# Fitting an antibody to a charged site on RaiA

Charged side chains are comfortable in water, and an antibody that covers them has to make up for the water it displaces. This site on RaiA, a bacterial ribosome-associated translation inhibitor, poses that problem in a small space: three consecutive acidic residues lie near an arginine, a tyrosine and a partly hydrophobic helical surface.

The target sequence: MEMRISARHFELDSAIKSYAEKRLGDIDKYFNRITDAELILTKENYRYTAELILSVPQRKLMAKATDDELTVALDMLSTKIEAQLSKFKEKLKNHRP

The starting antibody Fv: VH: EVKLEESGGGLVQPGGSMKLSCAASGFNFSGYRSDWVRQSPEKGLEWVAEINSKLVGGAIHYAESVKGRFTVSRDDSKSSVYLQMNSLRAEDTGIYYCSGMSLRYWGQGTLVTVSA VL: QVVLTQSPGIMSASPGEKVTITCSASSSLSNMYWFQQKPGTSPKLWIYSTSNLFSGVPARFRGSGSGTSYSLTISRMEAEDAATYYCQQSSYNPLTFGGGTKLEIK

The predicted pose of the binder on its target:
Amino acid sequence: MEMRISARHFELDSAIKSYAEKRLGDIDKYFNRITDAELILTKENYRYTAELILSVPQRKLMAKATDDELTVALDMLSTKIEAQLSKFKEKLKNHRP
Amino acid sequence: EVKLEESGGGLVQPGGSMKLSCAASGFNFSGYRSDWVRQSPEKGLEWVAEINSKLVGGAIHYAESVKGRFTVSRDDSKSSVYLQMNSLRAEDTGIYYCSGMSLRYWGQGTLVTVSA
Amino acid sequence: QVVLTQSPGIMSASPGEKVTITCSASSSLSNMYWFQQKPGTSPKLWIYSTSNLFSGVPARFRGSGSGTSYSLTISRMEAEDAATYYCQQSSYNPLTFGGGTKLEIK
């Protein structure tokens, strides 16, 4: 899955893009109905916030994680979005008459 | 299991030099920042230096008290971080800790004593 | 740089007693971190991002606060909780630690 990645208040280079794609790229194996993915990385002072916005059927899912180290923020974000996708997948199974 | 092991401490005269090493295992060392933190009875815990992952540009920062005298470096192929300490002063005496993953994991420390 | 002032410097508590250690900052912060250290060992991360317990930390510990005022609370003191606790900030460079609070068991 292709994910749009943007950075606010710091320089986004290819190494950061590659790490984010590795860390978050497996989410469509977890749930195959993701139609759009946007990752926003923001640096404020000495902290990084990673926010992932996913388009899924009928809604958007969003997760956010913050740490003073970008790679740790991305690790935490991956865990959070996987939990949200798991809950959303269970709701779809239970919803269909 | 995450492990960090410092080495290279000992006794040194004021004005002398010393190099500390830290070997890491049990995690993807190259993906994370490493820090040196020292501890003394007089000053407590004092952050000394950081070296960021090359993934985010490898930026290096020092405490003002050590700028120009200390140099931090890393060798990702050996999962190691180093602290070269020059022009040592008595106030640099303390236990030096290597830390990883935003201060989440710490080694056991190595003692540096700067005394005439 | 940001100065972290811990209170009290030393305290004692009986088993089962509620313990509160405070950390005040010279500038408003986004989060606080807490470390536990026992004699002869290195500091261990205890609480991260103000209120999250690190792996292996007993549920009787709680972190709270915002702005310039933060605290670590133990709901019921256990003998194993006797240690020195340090607050730490990474909202601004340089990273700074508090002076520590030595917690003793009565």

Every structure and outcome here is computed, with no binding measurements involved. H: and L: mark the antibody's heavy and light chains, residues without a prefix belong to RaiA, and numbering is sequential along each chain.

At the start, H:R33, H:S102 and H:R104 face the acidic run of D67, D68 and E69. H:Y32, H:L55 and H:V56 lie against the helices, while the light chain reaches Y46 and R47. Each mutant is built on the best design so far, called the reference, and compared with it.

## 1. H:G31N

Is H:G31N predicted to be affinity-enhancing, affinity-reducing or neutral?

Result: Affinity-enhancing, in the model. Glycine in this CDR-H1 position offers only a backbone hydrogen bond to T71. Asparagine keeps that bond and adds a side chain that rests against Y19, which may explain the gain. The light chain also picks up contacts with Y46, R47 and M76. This mutant becomes the reference.

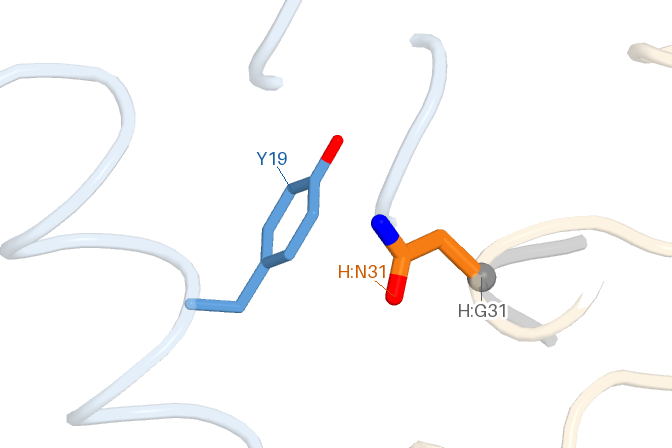
H:G31N beside Y19, with the old side chain in gray, the new one in orange and the target in blue. Throughout, dashed lines are the polar contacts of just the one model drawn; the description keeps to bonds found in a majority of the models.

## 2. L:L95F

What is the likely effect of L:L95F?

Result: Likely no real change in predicted binding. The CDR-L3 leucine has no consistent partner, and the larger phenylalanine only grazes D68, a poor match for a nonpolar ring. Packing of L:S30 against R47 and L:Y92 against Y46 is lost. The reference keeps leucine.

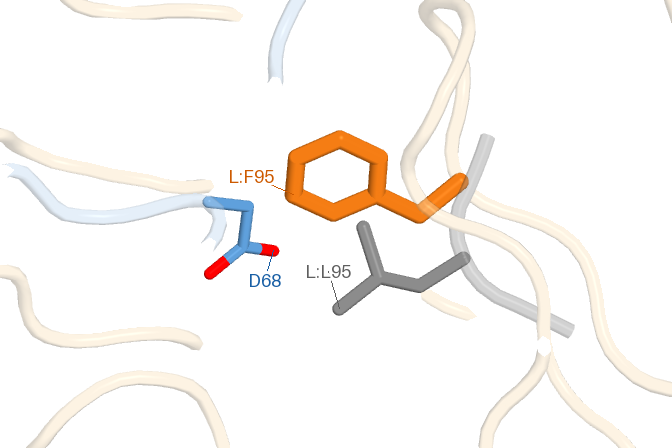
L:L95F with target residue D68.

## 3. H:R104F/L:Y92F

Is predicted binding better after H:R104F/L:Y92F, or not?

Result: It is far worse, and both swaps are dropped. In the reference, H:R104 of CDR-H3 forms a salt bridge with D67, and L:Y92 of CDR-L3 leans on Y46. The mutant cannot be placed reliably on the target. Leaving D67 without its positive partner is a plausible cause, though the two swaps cannot be separated here.

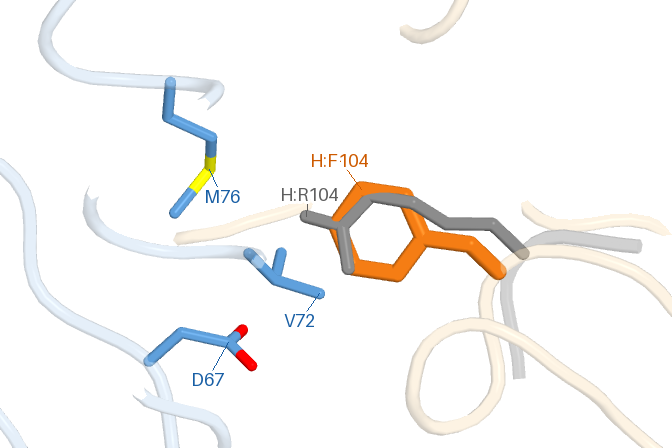
H:R104F with target residues D67, V72 and M76.

## 4. H:R104K

Where does H:R104K land relative to the reference?

Result: Below it, by prediction. Lysine preserves the salt bridge to D67 and also touches V72, so the contacts do not explain the loss. Perhaps arginine's broad, flat guanidinium group meets the carboxylate in a way that a single amino group cannot. Arginine stays.

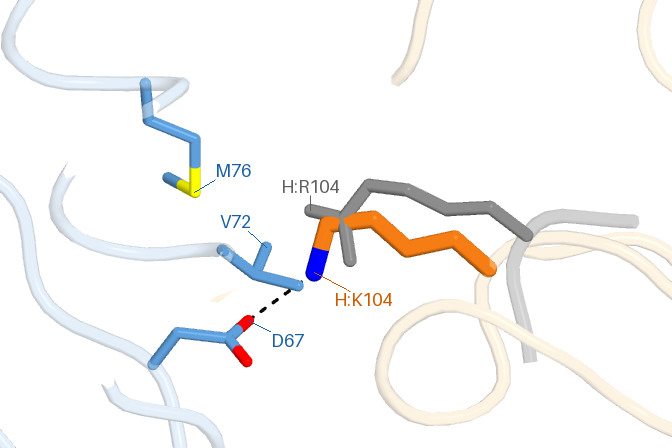
H:R104K with target residues D67, V72 and M76.

## 5. H:V56I

How would H:V56I change the interaction with RaiA?

Result: It is expected to leave it about the same. Valine in CDR-H2 sits against L70, whereas isoleucine, one carbon larger, sits against I16. Exchanging one hydrophobic contact on the helices for another looks like an even trade, and the reference retains valine.

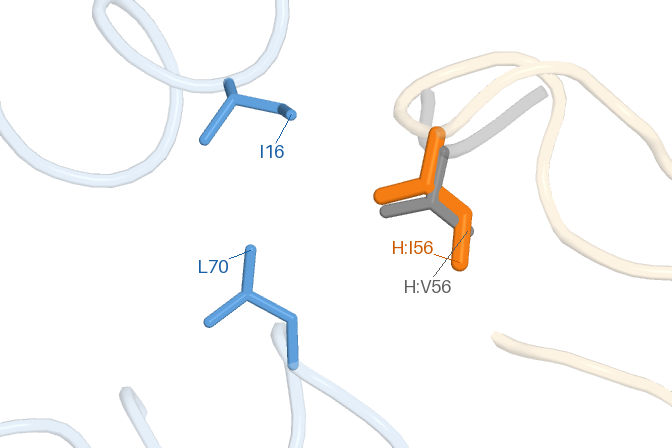
H:V56I with target residues I16 and L70.

## 6. L:S30D

Does L:S30D enhance modelled affinity, reduce it or leave it alone?

Result: It enhances it, and the swap is carried forward. The CDR-L1 serine lies against R47 and hydrogen-bonds to it, while aspartate only brushes it, so direct contact does not account for the gain. Longer-range attraction to the arginine may help. So may shifts elsewhere: L:Y33 gains hydrogen bonds to R47 and D67, and H:V56 reaches I16, although L:S90 loses its bond to D68.

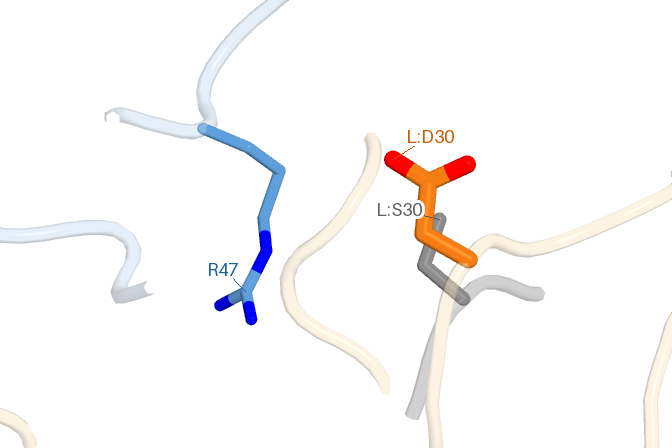
L:S30D with target residue R47.

## 7. H:S102Y

What effect should we expect from H:S102Y?

Result: A large loss in predicted binding. This CDR-H3 serine hydrogen-bonds to D67 and D68, and through its backbone to E69. With tyrosine, no dependable bound arrangement emerges. Both residues carry a hydroxyl, but tyrosine holds it beyond a bulky ring that probably cannot fit so close to the acidic run. Serine stays.

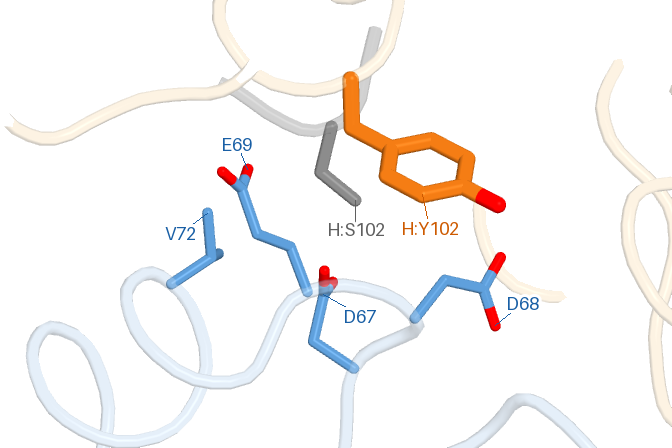
H:S102Y with target residues D67, D68, E69 and V72.

## 8. L:S90D

Does L:S90D improve computed binding, or not?

Result: No, it is far worse. The CDR-L3 serine hydrogen-bonds to R47 while resting against D68. Aspartate makes a salt bridge with R47, but also brings its negative charge right up to D68. Repulsion between the two carboxylates appears to outweigh the new attraction, and the swap is discarded.

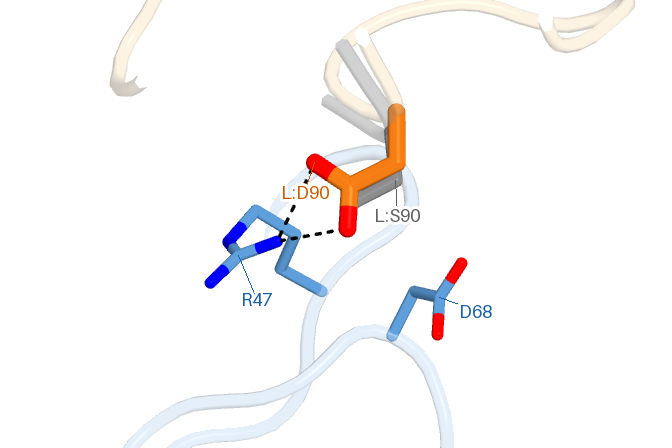
L:S90D with target residues R47 and D68.

## 9. L:N31D/L:N93L

Where does the prediction place L:N31D/L:N93L against the reference?

Result: Above it, making this the new reference. In CDR-L1, L:N31 hardly reaches R47, whereas aspartate settles against it and forms a salt bridge. In CDR-L3, leucine keeps asparagine's contact with Y46 and offers the ring a more hydrophobic surface. Nearby, L:D30 closes on R47, L:Y92 meets N45, and L:S91 gains a backbone-to-backbone hydrogen bond with Y46. Hydrogen bonds from H:S102 to D68 and L:Y33 to D67 disappear. Either swap, or both, could be responsible for the gain.

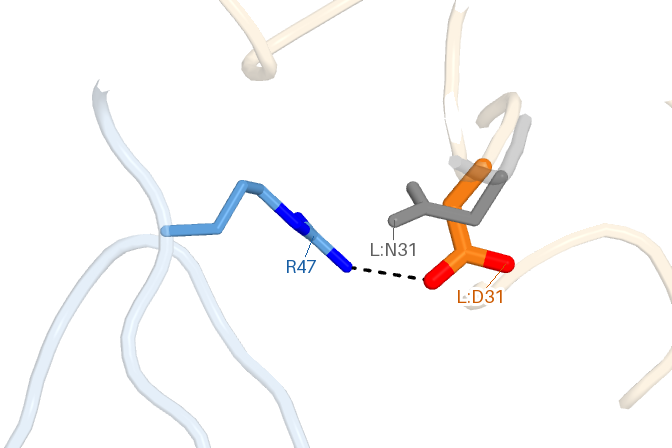
L:N31D with target residue R47.

## 10. H:S53P/L:F54A

How would H:S53P/L:F54A alter the interaction?

Result: The model shows no real change. Neither original residue, in CDR-H2 and CDR-L2 respectively, holds a lasting contact. Proline just reaches E69, and alanine finds no partner. H:L55 gains a contact with T71, while some packing against I16 and R47 is lost. Both positions seem peripheral, and neither swap is kept.

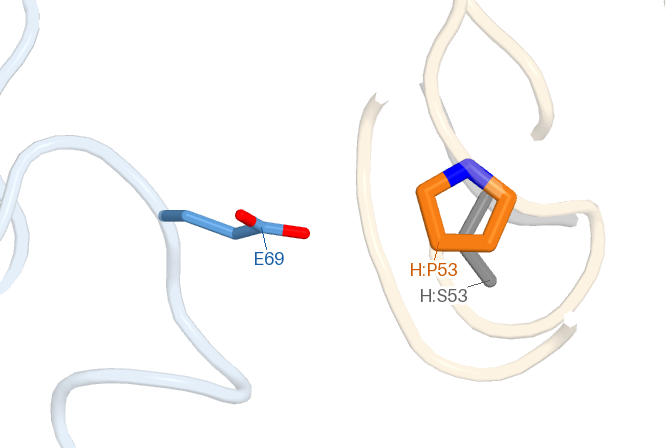
H:S53P with target residue E69.

## 11. L:D30E

Should L:D30E be classed as enhancing, reducing or neutral for predicted affinity?

Result: Neutral. By now L:D30 lies against R47 and forms a salt bridge with it, and glutamate does the same. The longer side chain also approaches the negatively charged E44, while H:S102 regains its hydrogen bond to D68. These effects may cancel. Aspartate remains in the reference.

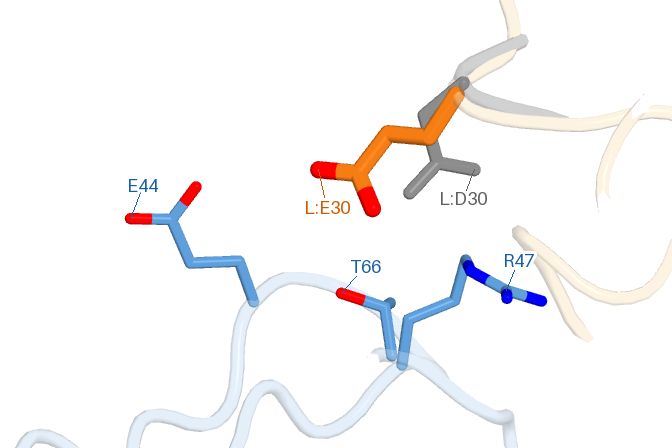
L:D30E with target residues E44, R47 and T66.

## 12. H:N31G/L:L93N

What is the likely effect of H:N31G/L:L93N, which restores two starting residues?

Result: A large predicted loss in binding. Glycine keeps the backbone bond to T71 but gives up Y19. Asparagine still touches Y46, yet that tyrosine loses its hydrogen bonds with H:E50 and L:S91, and H:V56 slips off L70. H:N31 and L:L93 both stay. Together they seem to support contacts beyond their own, though the share of each is unknown.

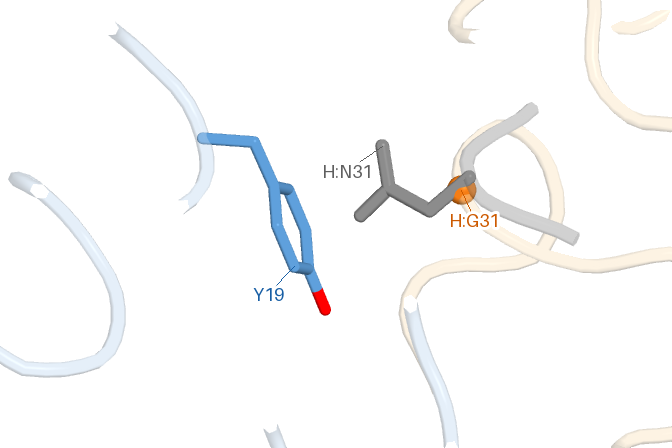
H:N31G with target residue Y19.

## 13. H:M101R/L:S91R

Is modelled binding any better after H:M101R/L:S91R?

Result: No, it is essentially unchanged. The CDR-H3 methionine skims E69, V72 and D75, and its replacement forms a salt bridge with D75. The CDR-L3 arginine keeps serine's backbone bond to Y46 and rests on R47, which loses its packing with L:D31. The cost of stripping water from the new charges may offset the bridge. Neither swap is adopted.

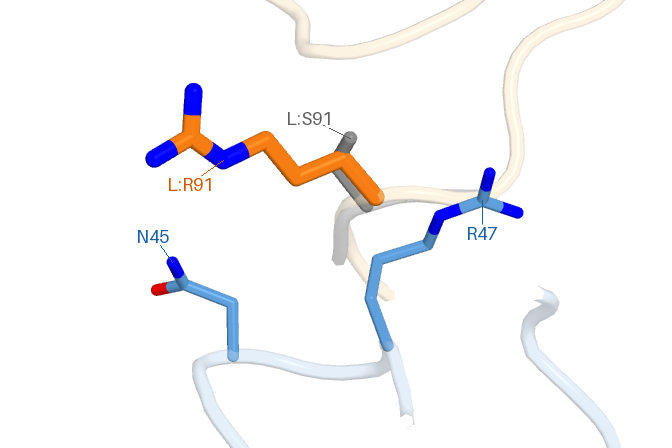
L:S91R with target residues N45 and R47.

## 14. H:R33S

Where does H:R33S stand relative to the reference?

Result: Far below it in the prediction. This CDR-H1 arginine forms a salt bridge with D68, lies along E69 and makes a backbone hydrogen bond to it. The serine mutant yields no trustworthy model of the complex. A short, neutral side chain presumably cannot replace either the reach or the charge, so arginine is retained.

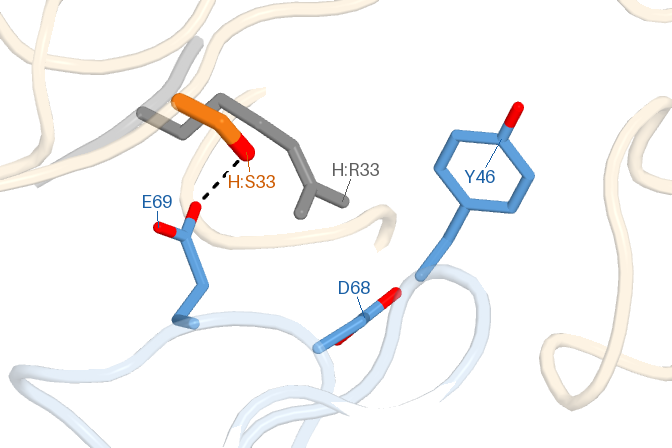
H:R33S with target residues Y46, D68 and E69.

## 15. L:Y92D

What would L:Y92D do to the interaction?

Result: It is predicted to weaken it. The CDR-L3 tyrosine rests against N45, while aspartate makes only glancing contact with Y46. Packing also falls away between H:Y32 and D75, H:V56 and I16, and L:D30 and R47. A small acid probably covers this target loop less well than tyrosine does. The reference stands.

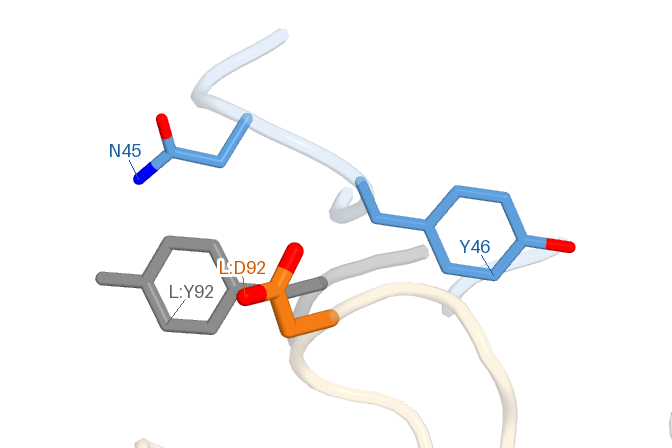
L:Y92D with target residues N45 and Y46.

## 16. H:N28D

Is H:N28D expected to raise affinity, lower it or be neutral?

Result: Neutral. Neither asparagine nor aspartate at this CDR-H1 position keeps in touch with RaiA, so the added charge is probably too far away to matter. The swap is not carried forward.

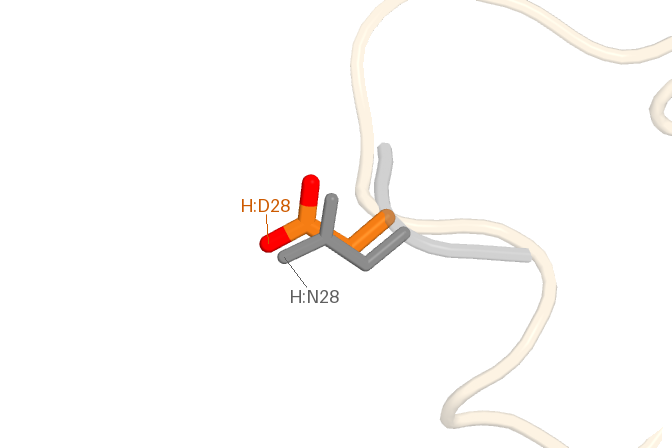
H:N28D, with no target residue close enough to be drawn.

## The final design and what RaiA asks of a binder

The best design is mutant 9, which carries H:G31N/L:S30D/L:N31D/L:N93L. It is predicted to bind far better than the starting antibody, and its interface is modelled with confidence.

The final sequence: VH: EVKLEESGGGLVQPGGSMKLSCAASGFNFSNYRSDWVRQSPEKGLEWVAEINSKLVGGAIHYAESVKGRFTVSRDDSKSSVYLQMNSLRAEDTGIYYCSGMSLRYWGQGTLVTVSA VL: QVVLTQSPGIMSASPGEKVTITCSASSSLDDMYWFQQKPGTSPKLWIYSTSNLFSGVPARFRGSGSGTSYSLTISRMEAEDAATYYCQQSSYLPLTFGGGTKLEIK

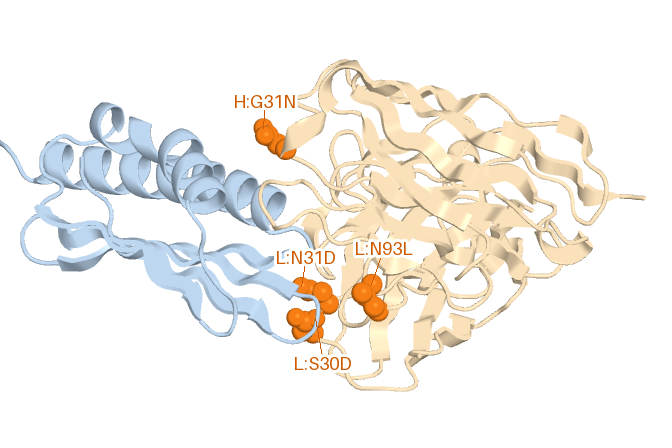
The whole final complex, with RaiA in pale blue, the antibody in pale orange and the side chains that differ from the start as orange spheres.

At the acidic run, the predictions favor two arginines and a small hydrogen-bonding residue: H:R33 for D68, H:R104 for D67, and H:S102 close against D67 and E69. Positive charge alone seems insufficient, since lysine falls short of H:R104.

Around R47 they favor the opposite charge, supplied by L:D30 and L:D31, with a hydrogen bond from L:Y33. Glutamate does about as well as L:D30. The flanks call for side chains that cover surface: H:N31 on Y19, aromatic H:Y32 and aliphatic H:L55 and H:V56 on the helices, L:Y92 on N45 and L:L93 on Y46. The evidence for L:D31 and L:L93 comes only from paired swaps.

The predictions argue against removing either arginine, putting a bulky ring in place of H:S102, or exchanging L:Y92 for a small acid. They also favor keeping L:S90 neutral, because an acid that reaches R47 from there sits beside D68 as well. On a surface this mixed, a new charge has to suit all of its neighbors.